Variants of a minibinder against Rotaria Maturase K

The binder covered a patch of beta strands and adjoining loops on Maturase K from Rotaria, a surface where aromatic and aliphatic side chains lay among polar and charged ones.

The target sequence, possibly a single domain of the protein: MESSRGSSSKAQSRHRRSIRLEEQNHDYRRNYLPFTISSSFYNIVHVHRFTTIDTISTLIKHFESCYRYSIDIESDRFTYELSLIQVLSIPQHLPSFIVLFEINHLPPSDSLLMGKIKLLFSLLFRLGNIIFSWGPMSEELKSAVEMNLFTWPVPCIIIRYAR

The starting minibinder, 87 residues long: SRKMRRRLKSIIKGIKKAIKKAKKRIKEVDEDSDDDKKRKEELKVYLEQLKQLLEKVKEALKTGKVTSTEALLYFFVFLWLDWQISE

Folding the sequences together gives this model.
Amino acid sequence: MESSRGSSSKAQSRHRRSIRLEEQNHDYRRNYLPFTISSSFYNIVHVHRFTTIDTISTLIKHFESCYRYSIDIESDRFTYELSLIQVLSIPQHLPSFIVLFEINHLPPSDSLLMGKIKLLFSLLFRLGNIIFSWGPMSEELKSAVEMNLFTWPVPCIIIRYAR
Amino acid sequence: SRKMRRRLKSIIKGIKKAIKKAKKRIKEVDEDSDDDKKRKEELKVYLEQLKQLLEKVKEALKTGKVTSTEALLYFFVFLWLDWQISE
């Protein structure tokens, strides 16, 4: 309690304490609230034919310990073909990985790198995982199934937020 | 775009539900133990973060100035906070 003496000293003390608490609340909000989404929240990784084995191995290790993800899928405006699968992990402990699968630039189907990419998809869609999406994905994912990236239907739970 | 507006509106609806959930959970937490007091303070922090996220997403919807990556990040922050509140 702030100490201030006068004809209403208790009121002045409560007023000064209120001001200090309000200033402390502002500092708390600035220091603890992540609203400039800081790069400490996430790492961006592009997955394509030039992605290193070390990078893919890092993603595999992360996916092995993460059970919640969000997915957004992009298609070419003119051909309507799948071009990008964006996956955000939702780990218990930050940071998240934002993984950008560049579907038109994947390595050869018989390469070691492609085998590890397919392992990533199997981990992503495994039983027990929860996948959040903005809408139904079955039509947009059919191209990836035809490319043998994974099989459909997937065993994970998909929760849709675009209604 | 129309698709982006639908996504932002869906995120707003989810955030509002998470805010209601957080307020309910805060009221339900007993203060009989140090763990309960700590959990209650955590929930209050998540609630404040959801309120600020709600205002950011509302502004993005109003101005239309949001990239696909920013929208995806808003969605991620919402999902992570909602999860922390549910635990």

All structures and binding effects here, however plausible, were computed rather than measured. Each candidate was made from the best design up to that point, called the parent sequence.

When phenylalanine 76 to asparagine was applied, predicted binding strengthened greatly. In the binder's third helix, Phe76 had rested against the target's Leu88, Ile90, Leu94 and Ser96. Asn76 still met Leu88, but it also hydrogen bonded to target Ser70 and the backbone of Ser89. The binder shifted, bringing its Leu72 against target Asp72 and Trp134. The amide probably satisfied polar groups that a phenyl ring could only cover. This candidate became the parent sequence.

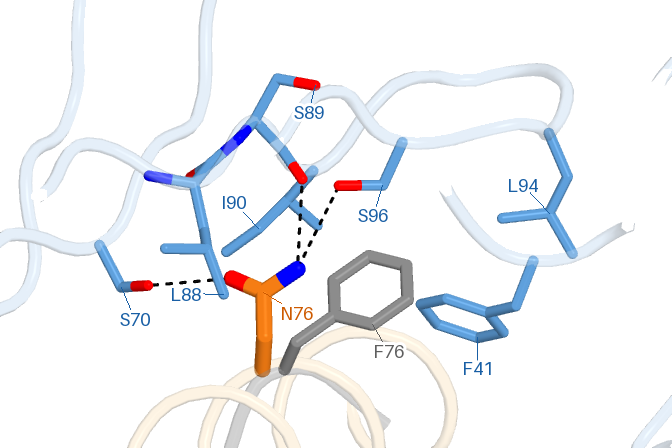
Phenylalanine 76 to asparagine near target Ser70, Leu88 and Ser89, with the old side chain gray, the new one orange and target residues blue. Only one of the repeated predictions is pictured each time, with dashes for its possible hydrogen bonds; the discussion ignores those that don't recur across predictions.

Applied together, lysine 44 to histidine and leucine 79 to valine were predicted to be detrimental to binding, and neither was kept. Position 44, in the second helix, had no lasting contact before or after. Val79, in the third, touched target Ile90 and Phe132 as leucine had, though the binder moved and its Lys56 left target Phe35. A shorter, beta-branched side chain may have filled that space less well, but the edits were not separated.

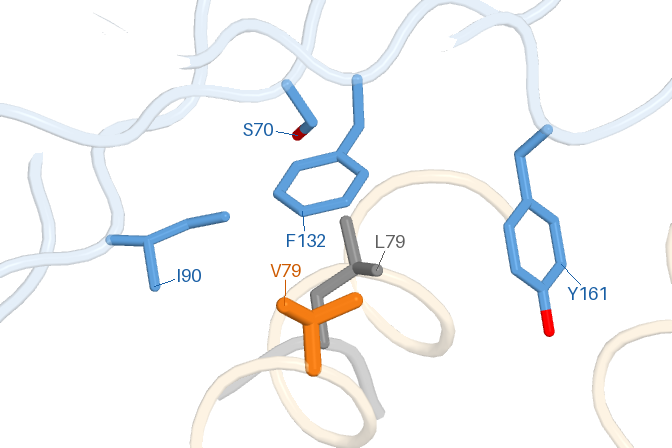
Leucine 79 to valine beside target Ile90 and Phe132.

With glutamate 42 to arginine and phenylalanine 75 to threonine installed, the candidate was modelled as an inferior binder and set aside. Binder position 42, in the second helix, did not engage the target in either form. Phe75 had stretched from the third helix across target Ser70, Phe132, Trp134 and Tyr161, whereas threonine reached only Trp134. Taking a ring out of that aromatic cluster was the likelier cause.

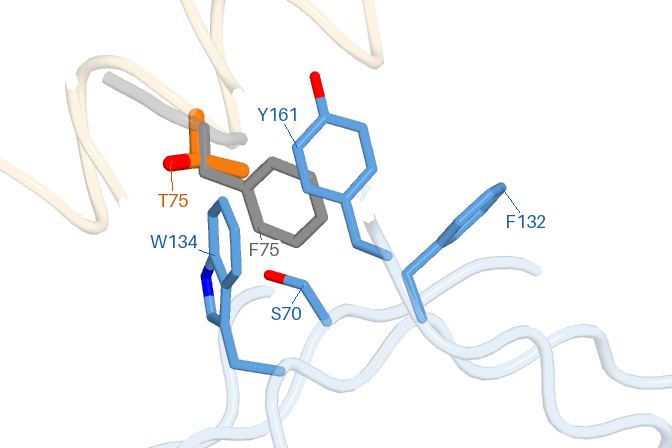
Phenylalanine 75 to threonine among target Ser70, Phe132, Trp134 and Tyr161.

When leucine 53 to phenylalanine and leucine 81 to phenylalanine were applied, computed binding persisted about unchanged. Phe53 lay against target Phe35 as leucine had, and Phe81 newly reached the same ring from the third helix, while binder Leu72 lost target Trp134. More aromatic surface around this target loop brought no evident net benefit, and the parent sequence stood.

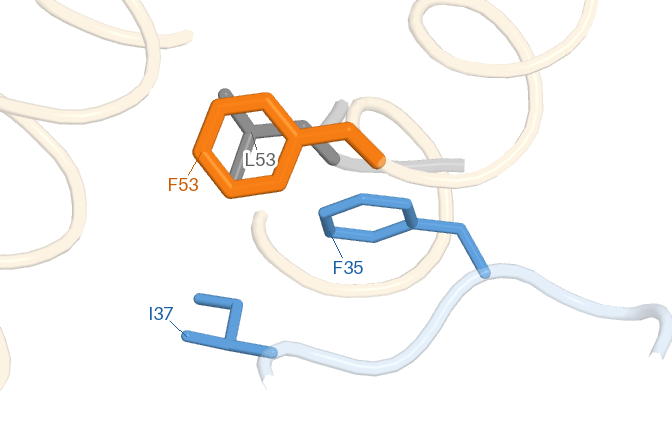
Leucine 53 to phenylalanine near target Phe35 and Ile37.

Applied as a pair, leucine 72 to alanine and valine 77 to leucine were predicted to benefit binding. Both sat in the third helix. Leu72 had pressed on target Asp72, Gln86, Leu88 and Trp134, and alanine retained only Leu88, while position 77 traded target Phe41 for Ile37. The binder resettled, with its Ser10 against target Trp134 and its Ser68 hydrogen bonded to target Gln86. Removing greasy bulk beside polar residues may have let the helix seat better. Both edits were carried forward.

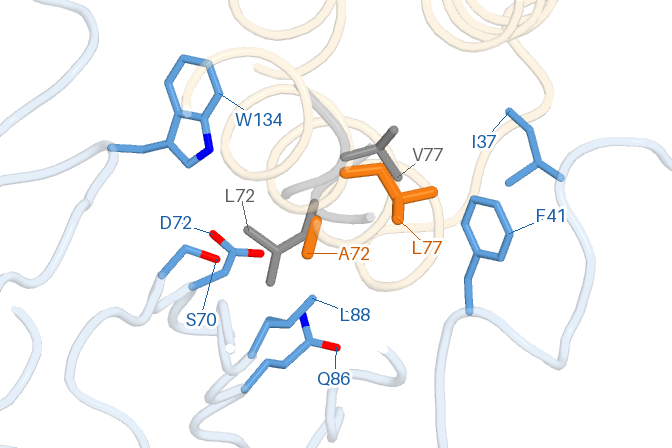
Leucine 72 to alanine and valine 77 to leucine, with target Ile37, Phe41, Asp72, Gln86 and Leu88.

With isoleucine 11 to leucine and lysine 56 to glutamine in place, the prediction was for a roughly equivalent binder. In the first helix, Ile11 had leaned on target Trp134, but leucine only grazed it and Tyr161, and binder Ser10 lost Trp134. Gln56, in the second helix, stayed on target Phe35 and added a hydrogen bond to its backbone. Gain and loss may have cancelled, and neither edit was retained.

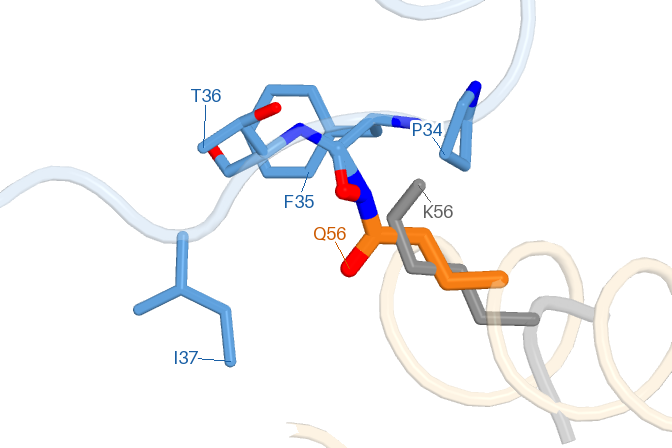
Lysine 56 to glutamine along target Pro34, Phe35, Thr36 and Ile37.

When leucine 73 to methionine and phenylalanine 75 to methionine were made, binding was expected to hold about steady. In a shifted pose, Met73 kept target Tyr42 and Ile98 and added Ile37. Met75 kept target Trp134 and Tyr161 but gave up Ser70 and Phe132. Long, flexible methionine seemed a better stand-in for the ring than threonine had been, although its partner edit could have masked a cost. The parent sequence was unchanged.

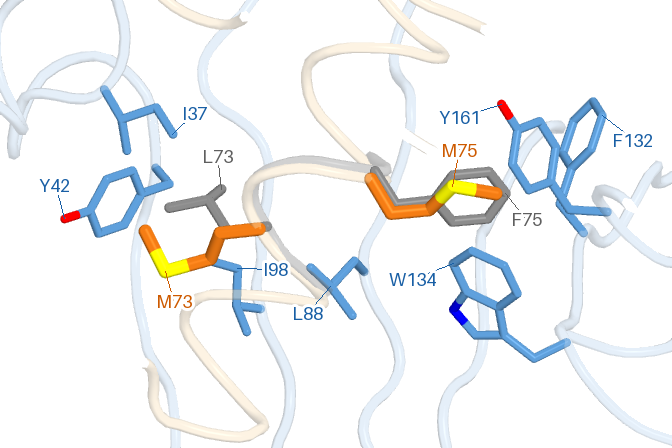
Leucine 73 to methionine and phenylalanine 75 to methionine, with target Ile37, Tyr42, Ile98, Trp134 and Tyr161.

Applied alone, glutamine 52 to glutamate was predicted to be about neutral for binding and was not adopted. In this parent sequence, the second-helix glutamine had no stable partner on the target, and glutamate found none either, which probably explained why the new charge mattered little.

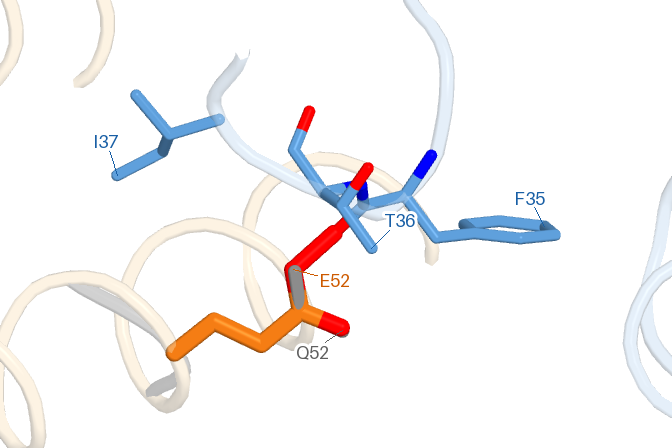
Glutamine 52 to glutamate, with the old binder laid onto the new pose and target Phe35, Thr36 and Ile37 drawn.

With alanine 72 to arginine and glutamate 87 to histidine installed, the candidate was computed to be a far inferior binder and was dropped. Arg72 formed salt bridges with target Asp72 and Glu74 and a hydrogen bond to Gln86. Yet the binder moved, its Ser68 lost hydrogen bonds to those same Glu74 and Gln86 residues, and its Ser10 left target Trp134. The terminal edit removed only a glancing touch on target Gln92. Arginine's bulk probably displaced a polar network worth more than its own charge pairs.

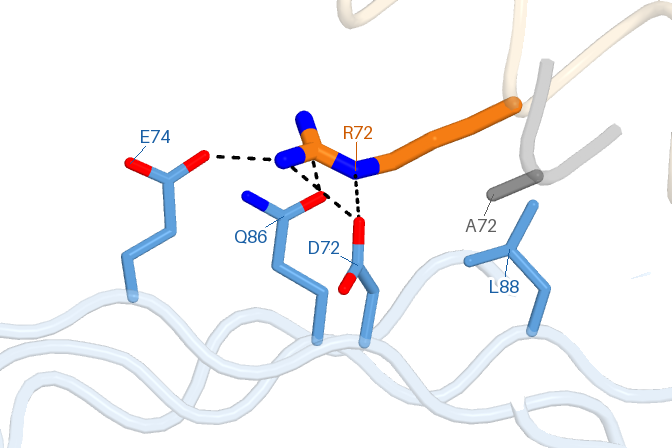
Alanine 72 to arginine beside target Asp72, Glu74, Gln86 and Leu88.

When leucine 77 to valine was applied, restoring the starting residue, predicted binding stayed much the same. Valine met target Phe35 and Phe41 instead of Ile37, so either aliphatic residue found hydrophobic company. This reversal suggested that Ala72 had supplied most of the earlier paired gain. Leu77 remained in the parent sequence.

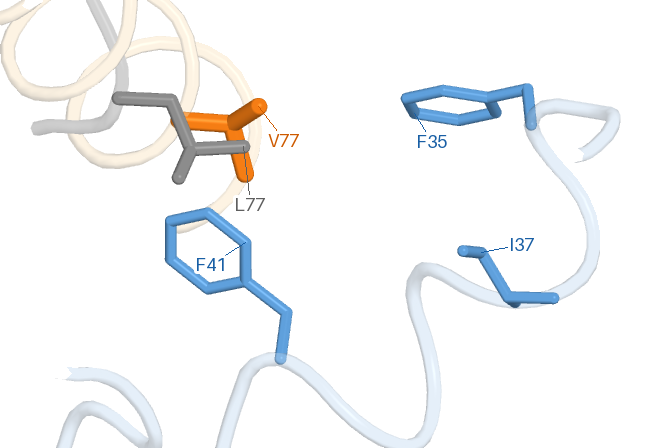
Leucine 77 to valine near target Phe35, Ile37 and Phe41.

Applied to the third helix, phenylalanine 78 to alanine and tryptophan 80 to valine were predicted to be severely detrimental to binding. Ala78 could not reach target Tyr161 as the ring had. Trp80 had covered target Ile90 and Leu94 and hydrogen bonded to the backbone of Pro91; valine, with no side-chain donor, kept only Ile90. The binder also shifted, pulling its Ile11 off target Trp134. Either truncation could have dominated, and both were discarded.

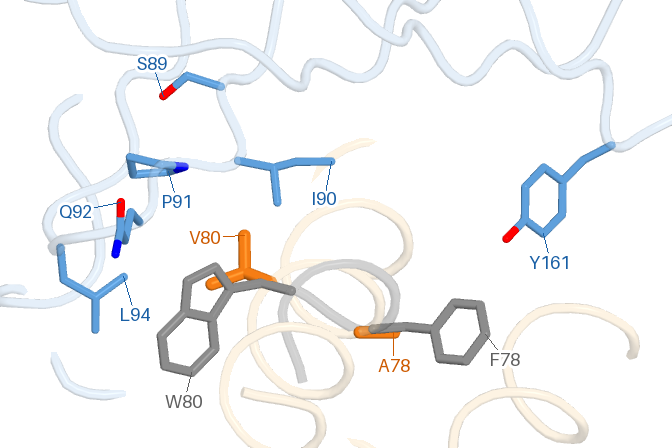
Tryptophan 80 to valine and phenylalanine 78 to alanine, with target Ile90, Pro91, Leu94 and Tyr161.

With serine 10 to alanine and tyrosine 74 to leucine installed, the candidate was modelled as a superior binder. Ala10 sat on target Trp134 as serine had, while Leu74, in the third helix, reached target Ile37 where tyrosine had made no consistent contact. As the pose adjusted, binder Ala60 and Val66 closed on target Phe35, and binder Lys56 hydrogen bonded to the backbone of target Thr36. Alanine suits both a helix and an indole face, and leucine may have drawn the target loop closer, but the credit could not be divided. Both entered the parent sequence.

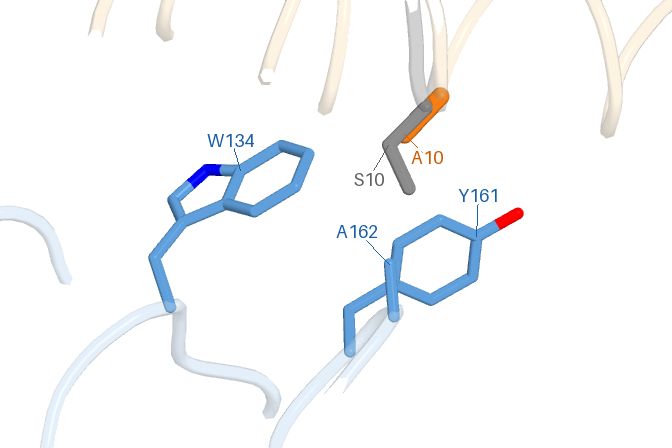
Serine 10 to alanine near target Trp134, Tyr161 and Ala162.

When arginine 7 to aspartate was applied, computed binding weakened, so arginine stayed. This first-helix position still touched target Trp134, but its salt bridge to target Asp72 was gone, and an acid near another acid was probably repelled. Farther away, binder Lys56, Ala60 and Ser68 lost their holds on target Thr36, Phe35 and Gln86, respectively.

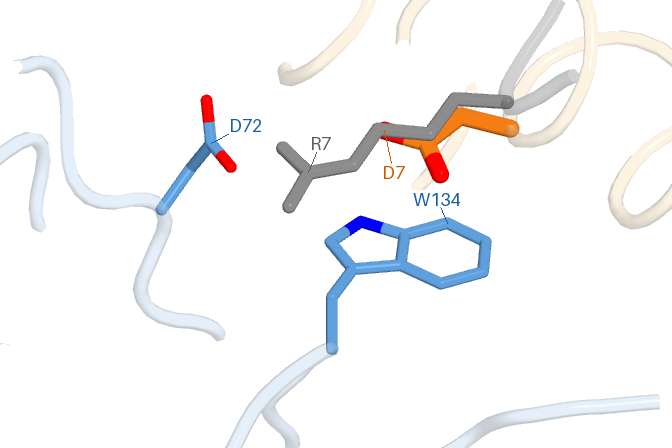
Arginine 7 to aspartate beside target Asp72 and Trp134.

Applied together, glutamate 70 to asparagine and leucine 79 to valine were predicted to harm binding greatly and were not kept. In the third helix, Glu70 had only brushed target Phe35, Asn70 held nothing, and Val79 still met target Ile90 and Phe132. Those local changes did not explain so large a drop, although binder Ala60 and Val66 left target Phe35 and Lys56 lost its bond to target Thr36. Both candidates carrying Val79 had fared poorly, which cast suspicion on it without isolating it.

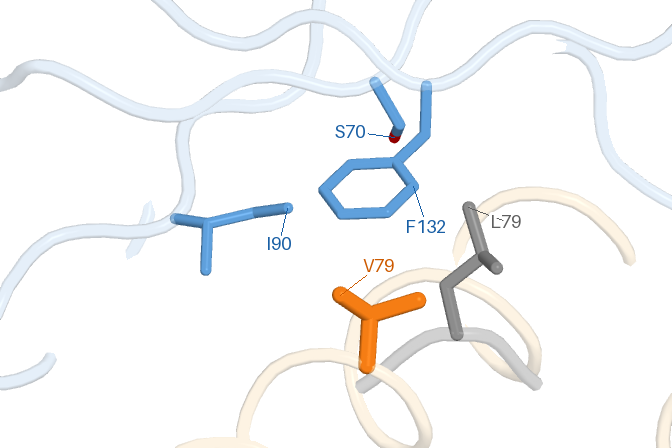
Leucine 79 to valine with target Ser70, Ile90 and Phe132.

With lysine 65 to valine in place, the candidate was expected to be an essentially equivalent binder, and the parent sequence stood. In a binder loop, Lys65 had skimmed target Phe35. Valine instead lay against target Asn25 and Arg29, while binder Ala60 and Val66 came off Phe35, apparently an even exchange.

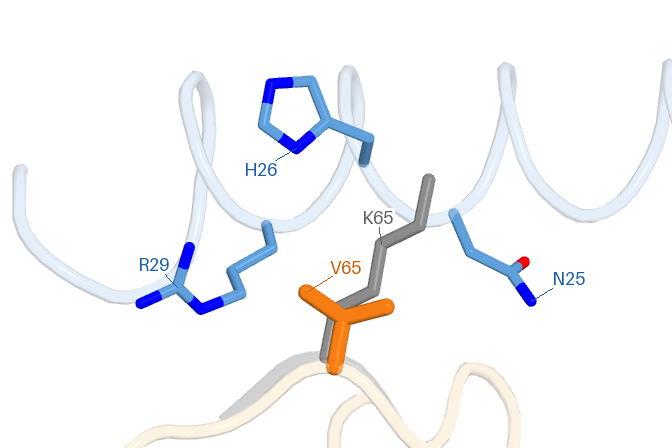
Lysine 65 to valine, with the old binder laid onto the new pose and target Asn25, His26 and Arg29 drawn.

The best design overall carried Ala10, Ala72, Leu74, Asn76 and Leu77. It was predicted to bind far better than the start, and its interface was modelled with confidence.

Its sequence: SRKMRRRLKAIIKGIKKAIKKAKKRIKEVDEDSDDDKKRKEELKVYLEQLKQLLEKVKEALKTGKVTSTEAALLFNLFLWLDWQISE

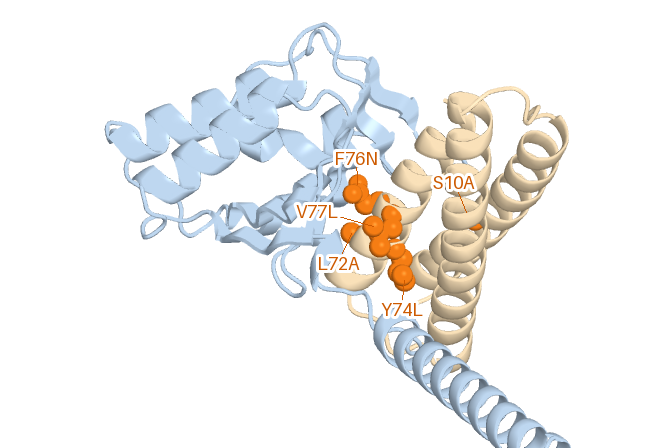
The whole final complex, with the target pale blue, the binder pale orange and side chains that differ from the start as orange spheres.

Taken together, the predictions favored an interface carried by the binder's third helix. The clearest preference was for asparagine at 76, bonding to target Ser70 and the Ser89 backbone. A small residue at 72 appeared to let binder Ser68 and Thr69 reach the polar patch around target Gln86. Around these lay large hydrophobic side chains: Phe75 among target Phe132, Trp134 and Tyr161, Phe78 on Tyr161, Leu79 on Ile90 and Phe132, and Trp80 and Trp83 along the target loop beginning at Ile90.

On one flank, the models favored Arg7 opposite target Asp72, with Ala10 and Ile11 on target Trp134. On the other, they favored aliphatic residues at binder 73, 74 and 77 around target Ile37, with Lys56, Ala60 and Val66 around target Phe35. Binder positions 52, 65 and 77 tolerated the single edits tried. The predictions argued against phenylalanine at 76 and an acid at 7 and, less certainly because the edits came in pairs, against bulk at 72, threonine at 75, valine at 79 and small side chains at 78 and 80.